# A nanobody on a halobacterial output domain, one swap at a time

The surface this nanobody covers is made of a helical face, a neighbouring strand and the loops beside them, with greasy side chains lying among polar ones. It belongs to a halobacterial output domain-containing protein from Halostagnicola, and the sequence here may be just one domain of that protein. Every structure and binding change below is a computer's prediction, not a laboratory observation.

The target: MVSPDDSAGSPSSHVVTVDGRQPSEAIISAIATLSGTDAASLPPLYDVIDPEALDSLYEHVRERNGGDSSAYQIVFPYEGYEVCVEFDGRIRLETS

The starting nanobody: QVQLVESGGGSVQAGGSLRLSCAASGTTDNIIIYGWFRQAPGKEREGVAALLPLLDRKYYADSVKGRFTVSLDNAKNTVYLQMNSLKPEDTALYYCAATRSLAANMLSESFFAYWGQGTQVTVSA

In silico complex, binder last:
Amino acid sequence: MVSPDDSAGSPSSHVVTVDGRQPSEAIISAIATLSGTDAASLPPLYDVIDPEALDSLYEHVRERNGGDSSAYQIVFPYEGYEVCVEFDGRIRLETS
Amino acid sequence: QVQLVESGGGSVQAGGSLRLSCAASGTTDNIIIYGWFRQAPGKEREGVAALLPLLDRKYYADSVKGRFTVSLDNAKNTVYLQMNSLKPEDTALYYCAATRSLAANMLSESFFAYWGQGTQVTVSA
């Protein structure tokens, strides 16, 4: 029996947690790891999204909602991934 | 589903002012950015102004900076574009737009998912 809805741990989909970091830091770290490169070698995140705006929005929403932030997510392409920042503390990375 | 309805367009002489309104309805709670775009005849649609309400941040095209102001009335769920010192070059069909996403350039139409039908602004010399 094969389930079509397994989103975590699949070969083309990865989920990481922010874990008290800022989302911009978590994105860079995760993609550097998946790509086998140093974070400093990745193209600047600000080429595709404003990282300060992302981090500030994430903090603002989580503070106001007391941790109930599931209504918000930000999706953008970066380095061959579709990056989905879920404001419950998860970042989903899918290869395109 | 988000619906956007623009109003307030019209004809005005150069140097005049207009205020455009955009009434937003539907599932608007998680809209991240509202934007105003315009399209002159024979030209591509271009970003004019954008508002990130949660952070109270506003973005403007260089061509309108200092003359146009974007704002939101949360109680009415209505976005405004105040246009002062209007020039004939401001003549265009003006669109309200919205997105649940965030971009490097807040004036890039490719990141906007919801669009109004537009309201015409005509500025006479």

Residues are numbered sequentially along each chain, with no antibody numbering scheme. At each step a script makes one swap in the parent, meaning the best design so far.

## CDR2 and the helix

Would binding suffer with L55I? No, it is predicted to hold steady. The binder's Leu55 lies against Ser56, Leu57 and His60 on the target's helix, and isoleucine reaches the same residues. The binder's Met106 also picks up a contact with the target's Asp50. A branched hydrocarbon of equal size seems a fair substitute, but with no gain, the parent stays.

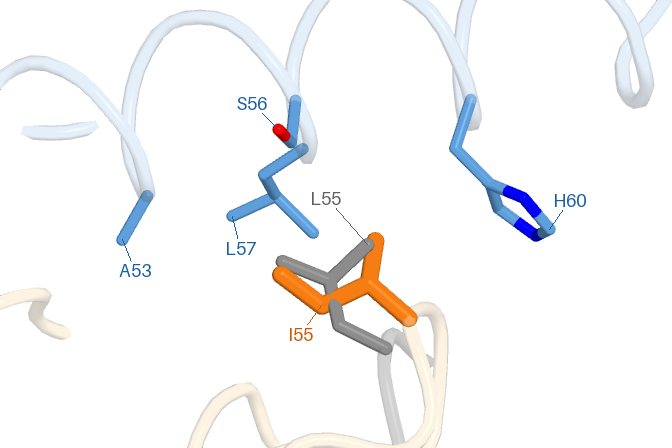
L55I beside the target's Ser56, Leu57 and His60, with the old side chain in gray, the new one in orange and target residues in blue. Here and below, any dashes link polar atoms that lie close in one sampled model; the discussion ignores those that don't recur across predictions.

Does L55Y give better affinity than the parent has? No, predicted affinity is far poorer. Leucine rests on the helix, whereas the tyrosine variant cannot be placed on the target with any confidence. A large, rigid ring may simply not fit there.

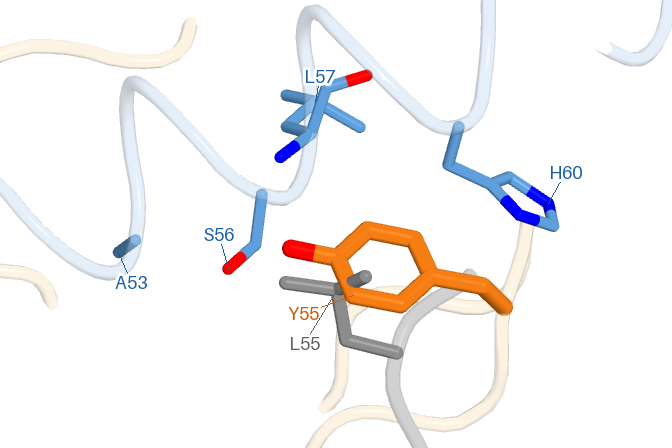
L55Y with the target's Ala53, Ser56, Leu57 and His60.

Does the nanobody bind better or worse after R57L? Worse, by the prediction. The binder's Arg57, also in CDR2, forms a salt bridge with Glu52 on the target's helix. Leucine has no charge to offer and only grazes the target's Ala53, so the lost bridge is the likely cost.

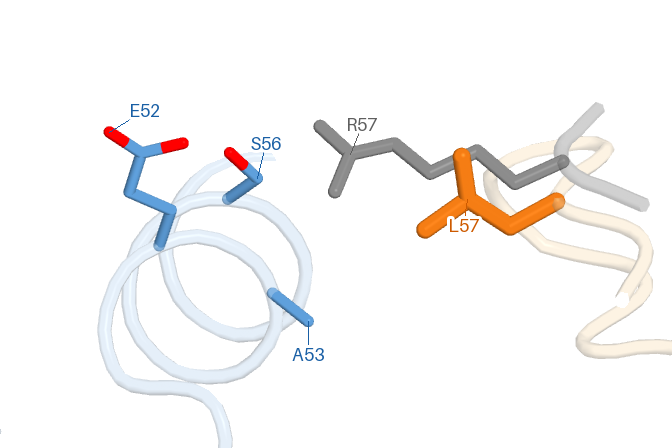
R57L near the target's Glu52, Ala53 and Ser56.

Does L55M hurt or help? It hurts predicted binding badly. Leucine's contacts with the target's Ser56, Leu57 and His60 give way to a complex with no dependable arrangement. Methionine is hydrophobic too, but longer, unbranched and more flexible. Taken with isoleucine and tyrosine, this suggests the spot needs a compact, branched shape as well as greasiness.

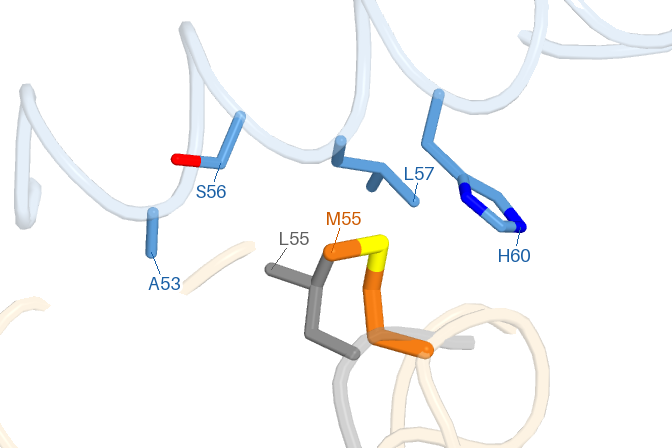
L55M alongside the target's Ser56, Leu57 and His60.

## CDR1 and Tyr72

Does I32V affect binding? It seems to: predicted binding improves. The binder's Ile32, in CDR1, touches the target's Leu57 and the loop residue Tyr72, while the shorter valine keeps only Tyr72. Elsewhere, the binder's Ala103 gains a backbone-to-backbone hydrogen bond with the target's Asp50, and the binder's Leu54 stops packing against His60. The nanobody may be settling a little differently, though these contacts give no clear cause for the gain. I32V joins the parent.

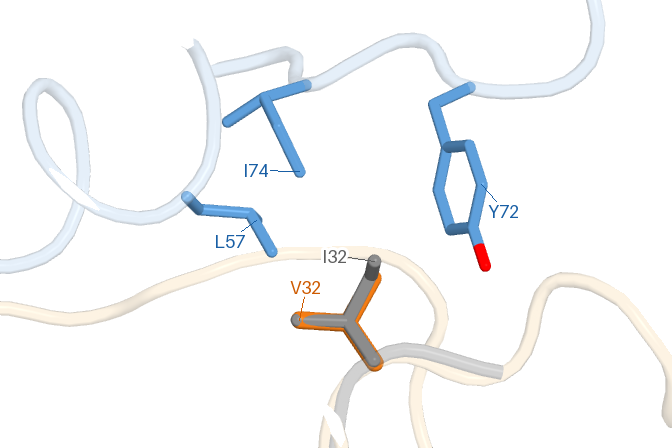
I32V with the target's Leu57, Tyr72 and Ile74.

## Back along the helix

Does L54G raise, lower or preserve binding? It lowers it sharply in the model. The binder's Leu54, in CDR2, nestles against the target's Leu57 and Tyr72, and a hydrogen bond involving backbone links it to His60. With glycine, no convincing complex emerges. Removing the side chain probably empties a hydrophobic junction between helix and loop, and may loosen CDR2 as well.

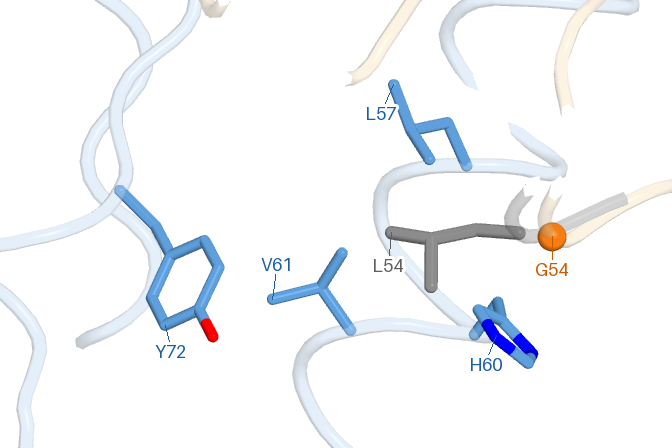
L54G facing the target's Leu57, His60, Val61 and Tyr72.

If R57K were made, would binding suffer? Yes, predicted binding suffers greatly. In this parent, the binder's Arg57 both bridges to the target's Glu52 and hydrogen-bonds to Ser56. Lysine does neither and merely brushes Asp50, and a regained contact between the binder's Leu54 and His60 does not compensate.

Positive charge alone is evidently not enough. Arginine's longer reach and broad, hydrogen-bonding tip probably matter, since lysine and leucine both lack them.

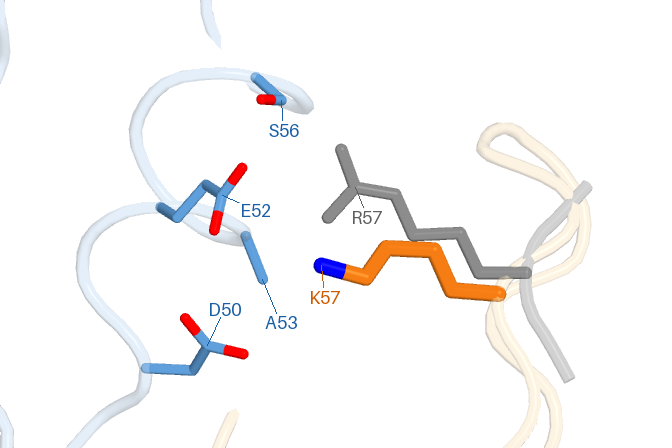
R57K among the target's Asp50, Glu52, Ala53 and Ser56.

Does L54F give better affinity than the parent's? No, the computed affinity is much poorer. The binder's leucine fits against the target's Leu57 and Tyr72, but the phenylalanine variant has no reliable docked position. The ring preserves hydrophobic character, so its bulk or flatness is the likelier problem.

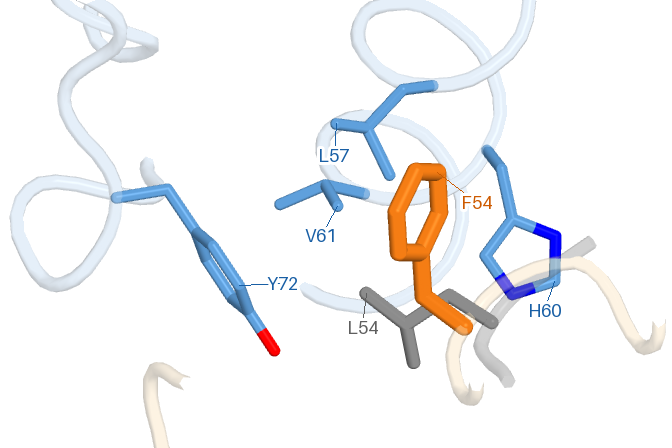
L54F laid onto the earlier design's pose, with the target's Leu57, His60, Val61 and Tyr72.

Is binding better or worse after L54H? Far worse, according to the model, which again cannot settle on how the proteins meet. Histidine brings a flat, polar ring to the spot where leucine touches the target's Leu57 and Tyr72. Alongside glycine and phenylalanine, it points to a site that needs filling and is particular about shape.

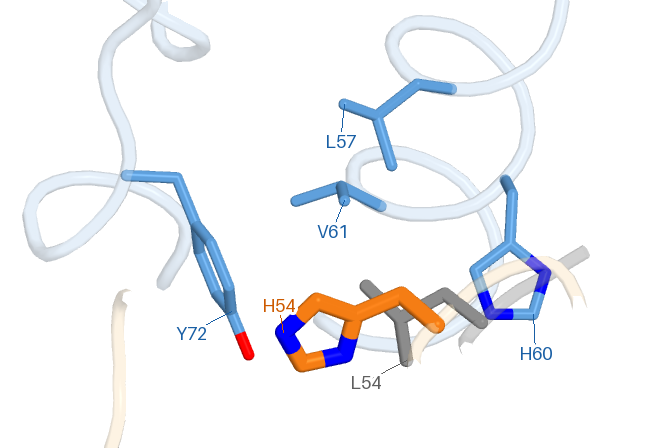
L54H next to the target's Leu57, His60, Val61 and Tyr72.

## CDR3, from the Asp50 loop to the strand

Does A103G hurt or help? It is predicted to help. The binder's Ala103, in CDR3, hydrogen-bonds to the target's Asp50 backbone to backbone, and glycine keeps that bond, which needs no side chain. The binder's Met106 also comes to rest against Asp50. Glycine allows backbone angles that alanine disfavours, so it may let CDR3 lie more comfortably along the target's loop. A103G is carried forward.

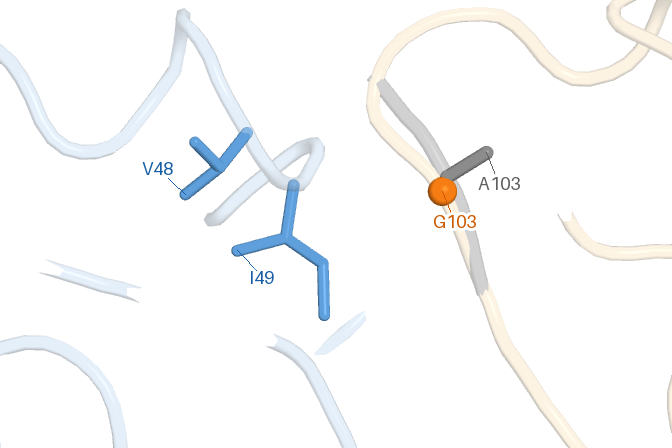
A103G near the target's Val48 and Ile49.

Does S101N affect binding? Apparently so: modelled binding gets stronger. The binder's Ser101 hydrogen-bonds to the backbone of Val75 on the target's strand, and asparagine does the same. Exposed strand backbone suits a small polar partner, and the longer amide might meet it at a better distance or angle, but the contacts alone do not explain the gain. The parent now carries I32V + A103G + S101N.

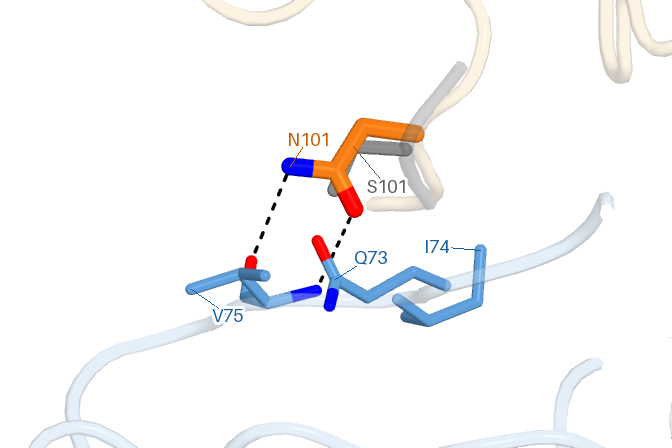
S101N beside the target's Gln73, Ile74 and Val75.

## CDR1 and the margins of the interface

Does V32I, which restores the original residue, raise, lower or preserve binding? It preserves predicted binding. In the current parent, the binder's Val32 touches both Leu57 and Tyr72 on the target, and so does isoleucine. Valine's earlier edge does not show up here, so it may depend on the rest of the design. Either side chain appears to suit this greasy patch, and valine stays.

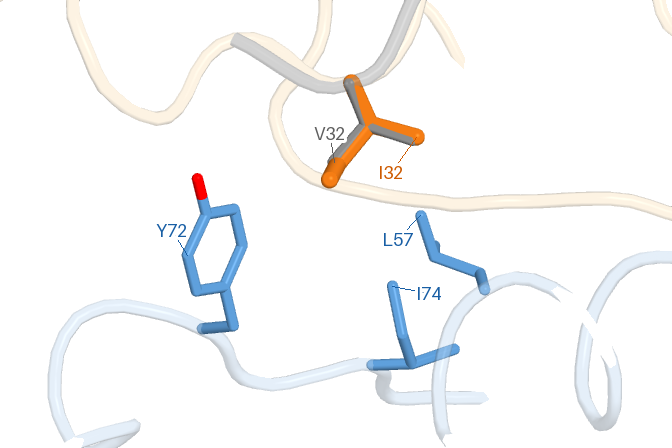
V32I against the target's Leu57, Tyr72 and Ile74.

Would binding suffer with T99A? No, it is expected to stay about level. Neither threonine nor alanine at this CDR3 position keeps up a contact with the target. The binder's Leu102 does lose touch with the target's Leu54 and Ile74, but without an evident penalty. The parent keeps its threonine.

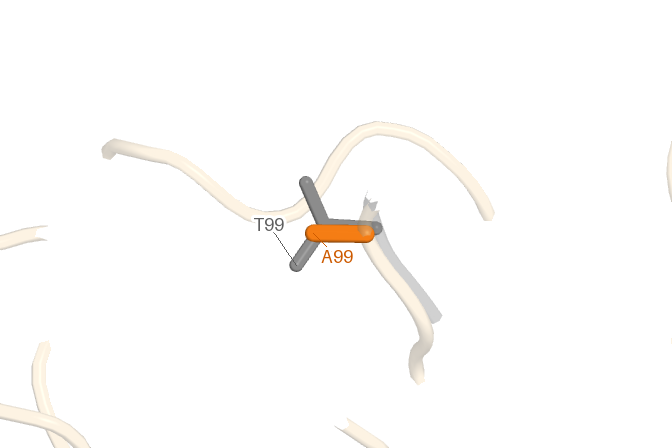
T99A, with no target residue close enough to draw.

## CDR2 and the residues farther out

Does L54F give better affinity in this newer parent? No, predicted affinity is once more far poorer. The binder's Leu54 now lies against the target's Leu57, His60 and Tyr72 and retains its hydrogen bond to His60, while phenylalanine leaves the complex uncertain. The CDR3 swaps have apparently made no room for a ring here.

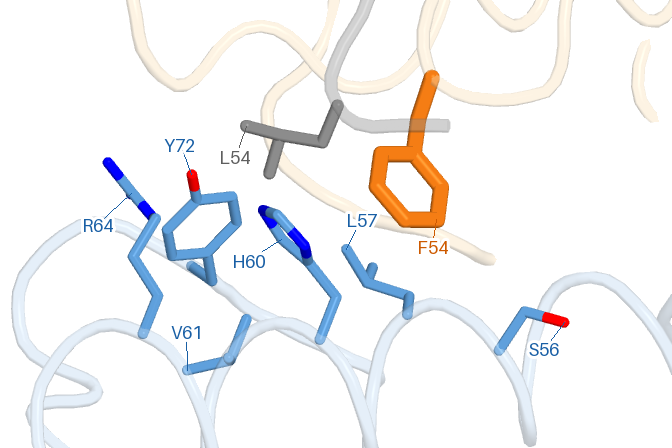
L54F surrounded by the target's Ser56, Leu57, His60, Val61, Arg64 and Tyr72.

Does the nanobody bind better or worse after F112Y? Neither: the prediction is much the same. The binder's Phe112, in CDR3, has no lasting contact with the target, and neither does tyrosine. The added hydroxyl presumably finds nothing there to bond with, and the swap is not kept.

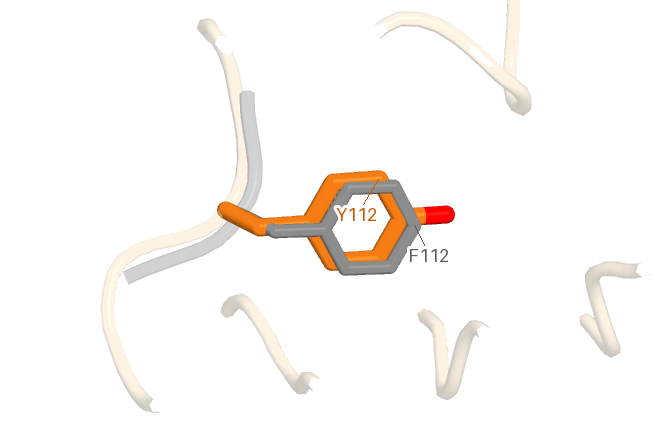
F112Y, with no target residue near enough to show.

Does L52I hurt or help? Neither, in the model. The binder's Leu52 sits in CDR2 but, like the isoleucine that replaces it, makes no consistent contact with the target. Trading one similar hydrocarbon for another probably leaves the loop much as it was. The parent is unchanged.

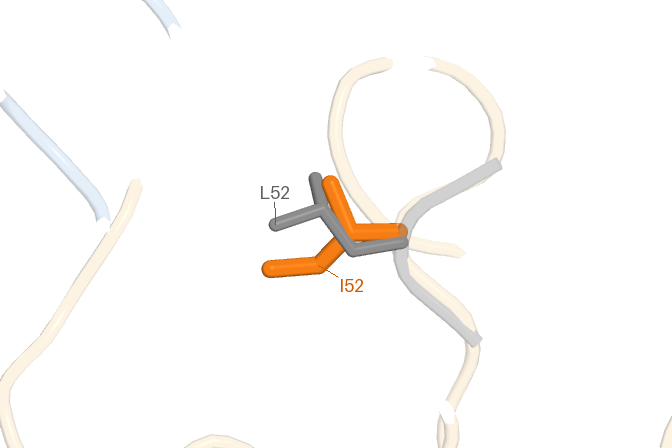
L52I, with no target residue within drawing range.

Does L55Y affect binding in this parent? Yes, predicted binding weakens drastically. The binder's Leu55 still covers the target's Ser56, Leu57 and His60, and tyrosine again yields no trustworthy complex. Seeing this in different parents strengthens the inference that the ring is a poor match for this part of the helix.

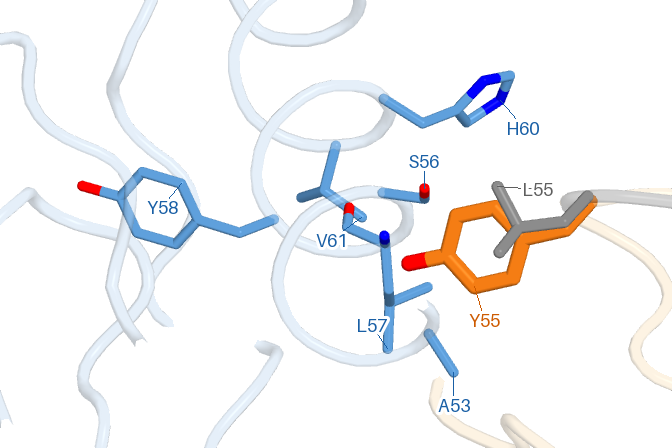
L55Y laid onto the earlier design's pose, with the target's Ser56, Leu57, Tyr58 and His60.

Does R100L raise, lower or preserve binding? It lowers the computed binding. The binder's Arg100, in CDR3, only skims Gln73 and Ile74 on the target's strand, as does leucine. The binder's Asn101 gains a contact with Val75, while its Asn30 stops leaning on Tyr72. Arginine may help position the loops indirectly, though its own faint contacts do not account for the drop. It stays in place.

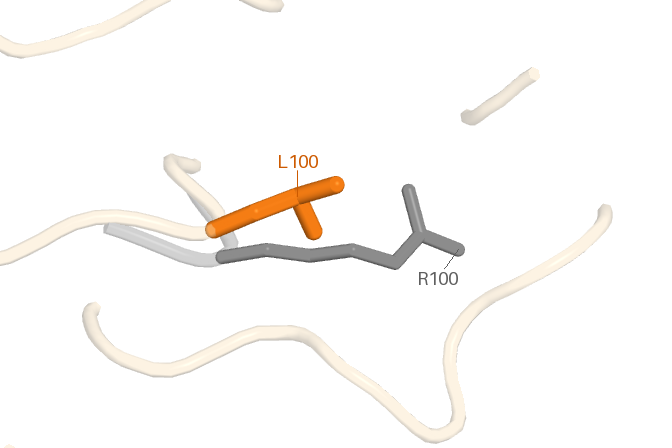
R100L, with no target residue close enough to appear.

## The whole interface

The best design overall carries I32V + A103G + S101N. It is predicted to bind far better than the starting nanobody, and its modelled interface is a confident one.

Its sequence: QVQLVESGGGSVQAGGSLRLSCAASGTTDNIVIYGWFRQAPGKEREGVAALLPLLDRKYYADSVKGRFTVSLDNAKNTVYLQMNSLKPEDTALYYCAATRNLGANMLSESFFAYWGQGTQVTVSA

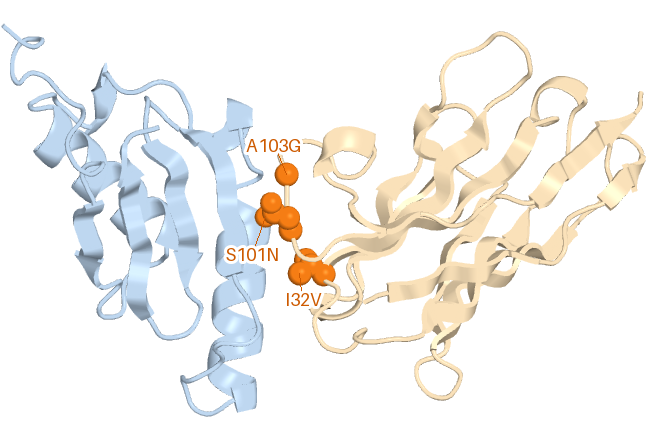
The final complex, with the target in pale blue, the binder in pale orange and the side chains that differ from the start as orange spheres.

## What this target wants

On the target's helix, the predictions favor compact, branched hydrocarbons around Leu57, His60 and nearby Tyr72. That means leucine at binder position 54, leucine or isoleucine at 55, and valine at 32, where isoleucine does equally well in the final design. They also favor arginine at binder position 57, reaching the target's Glu52 and Ser56.

In CDR3, they favor polar contacts with the target's backbone: asparagine at 101 for Val75, and glycine at 103 for Asp50. Between these, the binder's Leu102 fills a hydrophobic patch of the target's Ile49, Ala53, Leu54 and Ile74. The binder's Ala104 rests on Val48 and Ile49, Met106 on Asp50, and Asn30 on Ala71 and Tyr72, with a hydrogen bond to Ala71's backbone. Leu102, Ala104, Met106 and Asn30 are never swapped, so their importance is inferred from contacts alone.

The predictions argue against rings at binder positions 54 and 55, glycine at 54, methionine at 55, lysine or leucine at 57, and leucine at 100. The mild swaps at 52, 99 and 112, which make no sustained contact with the target, are tolerated but bring no predicted gain.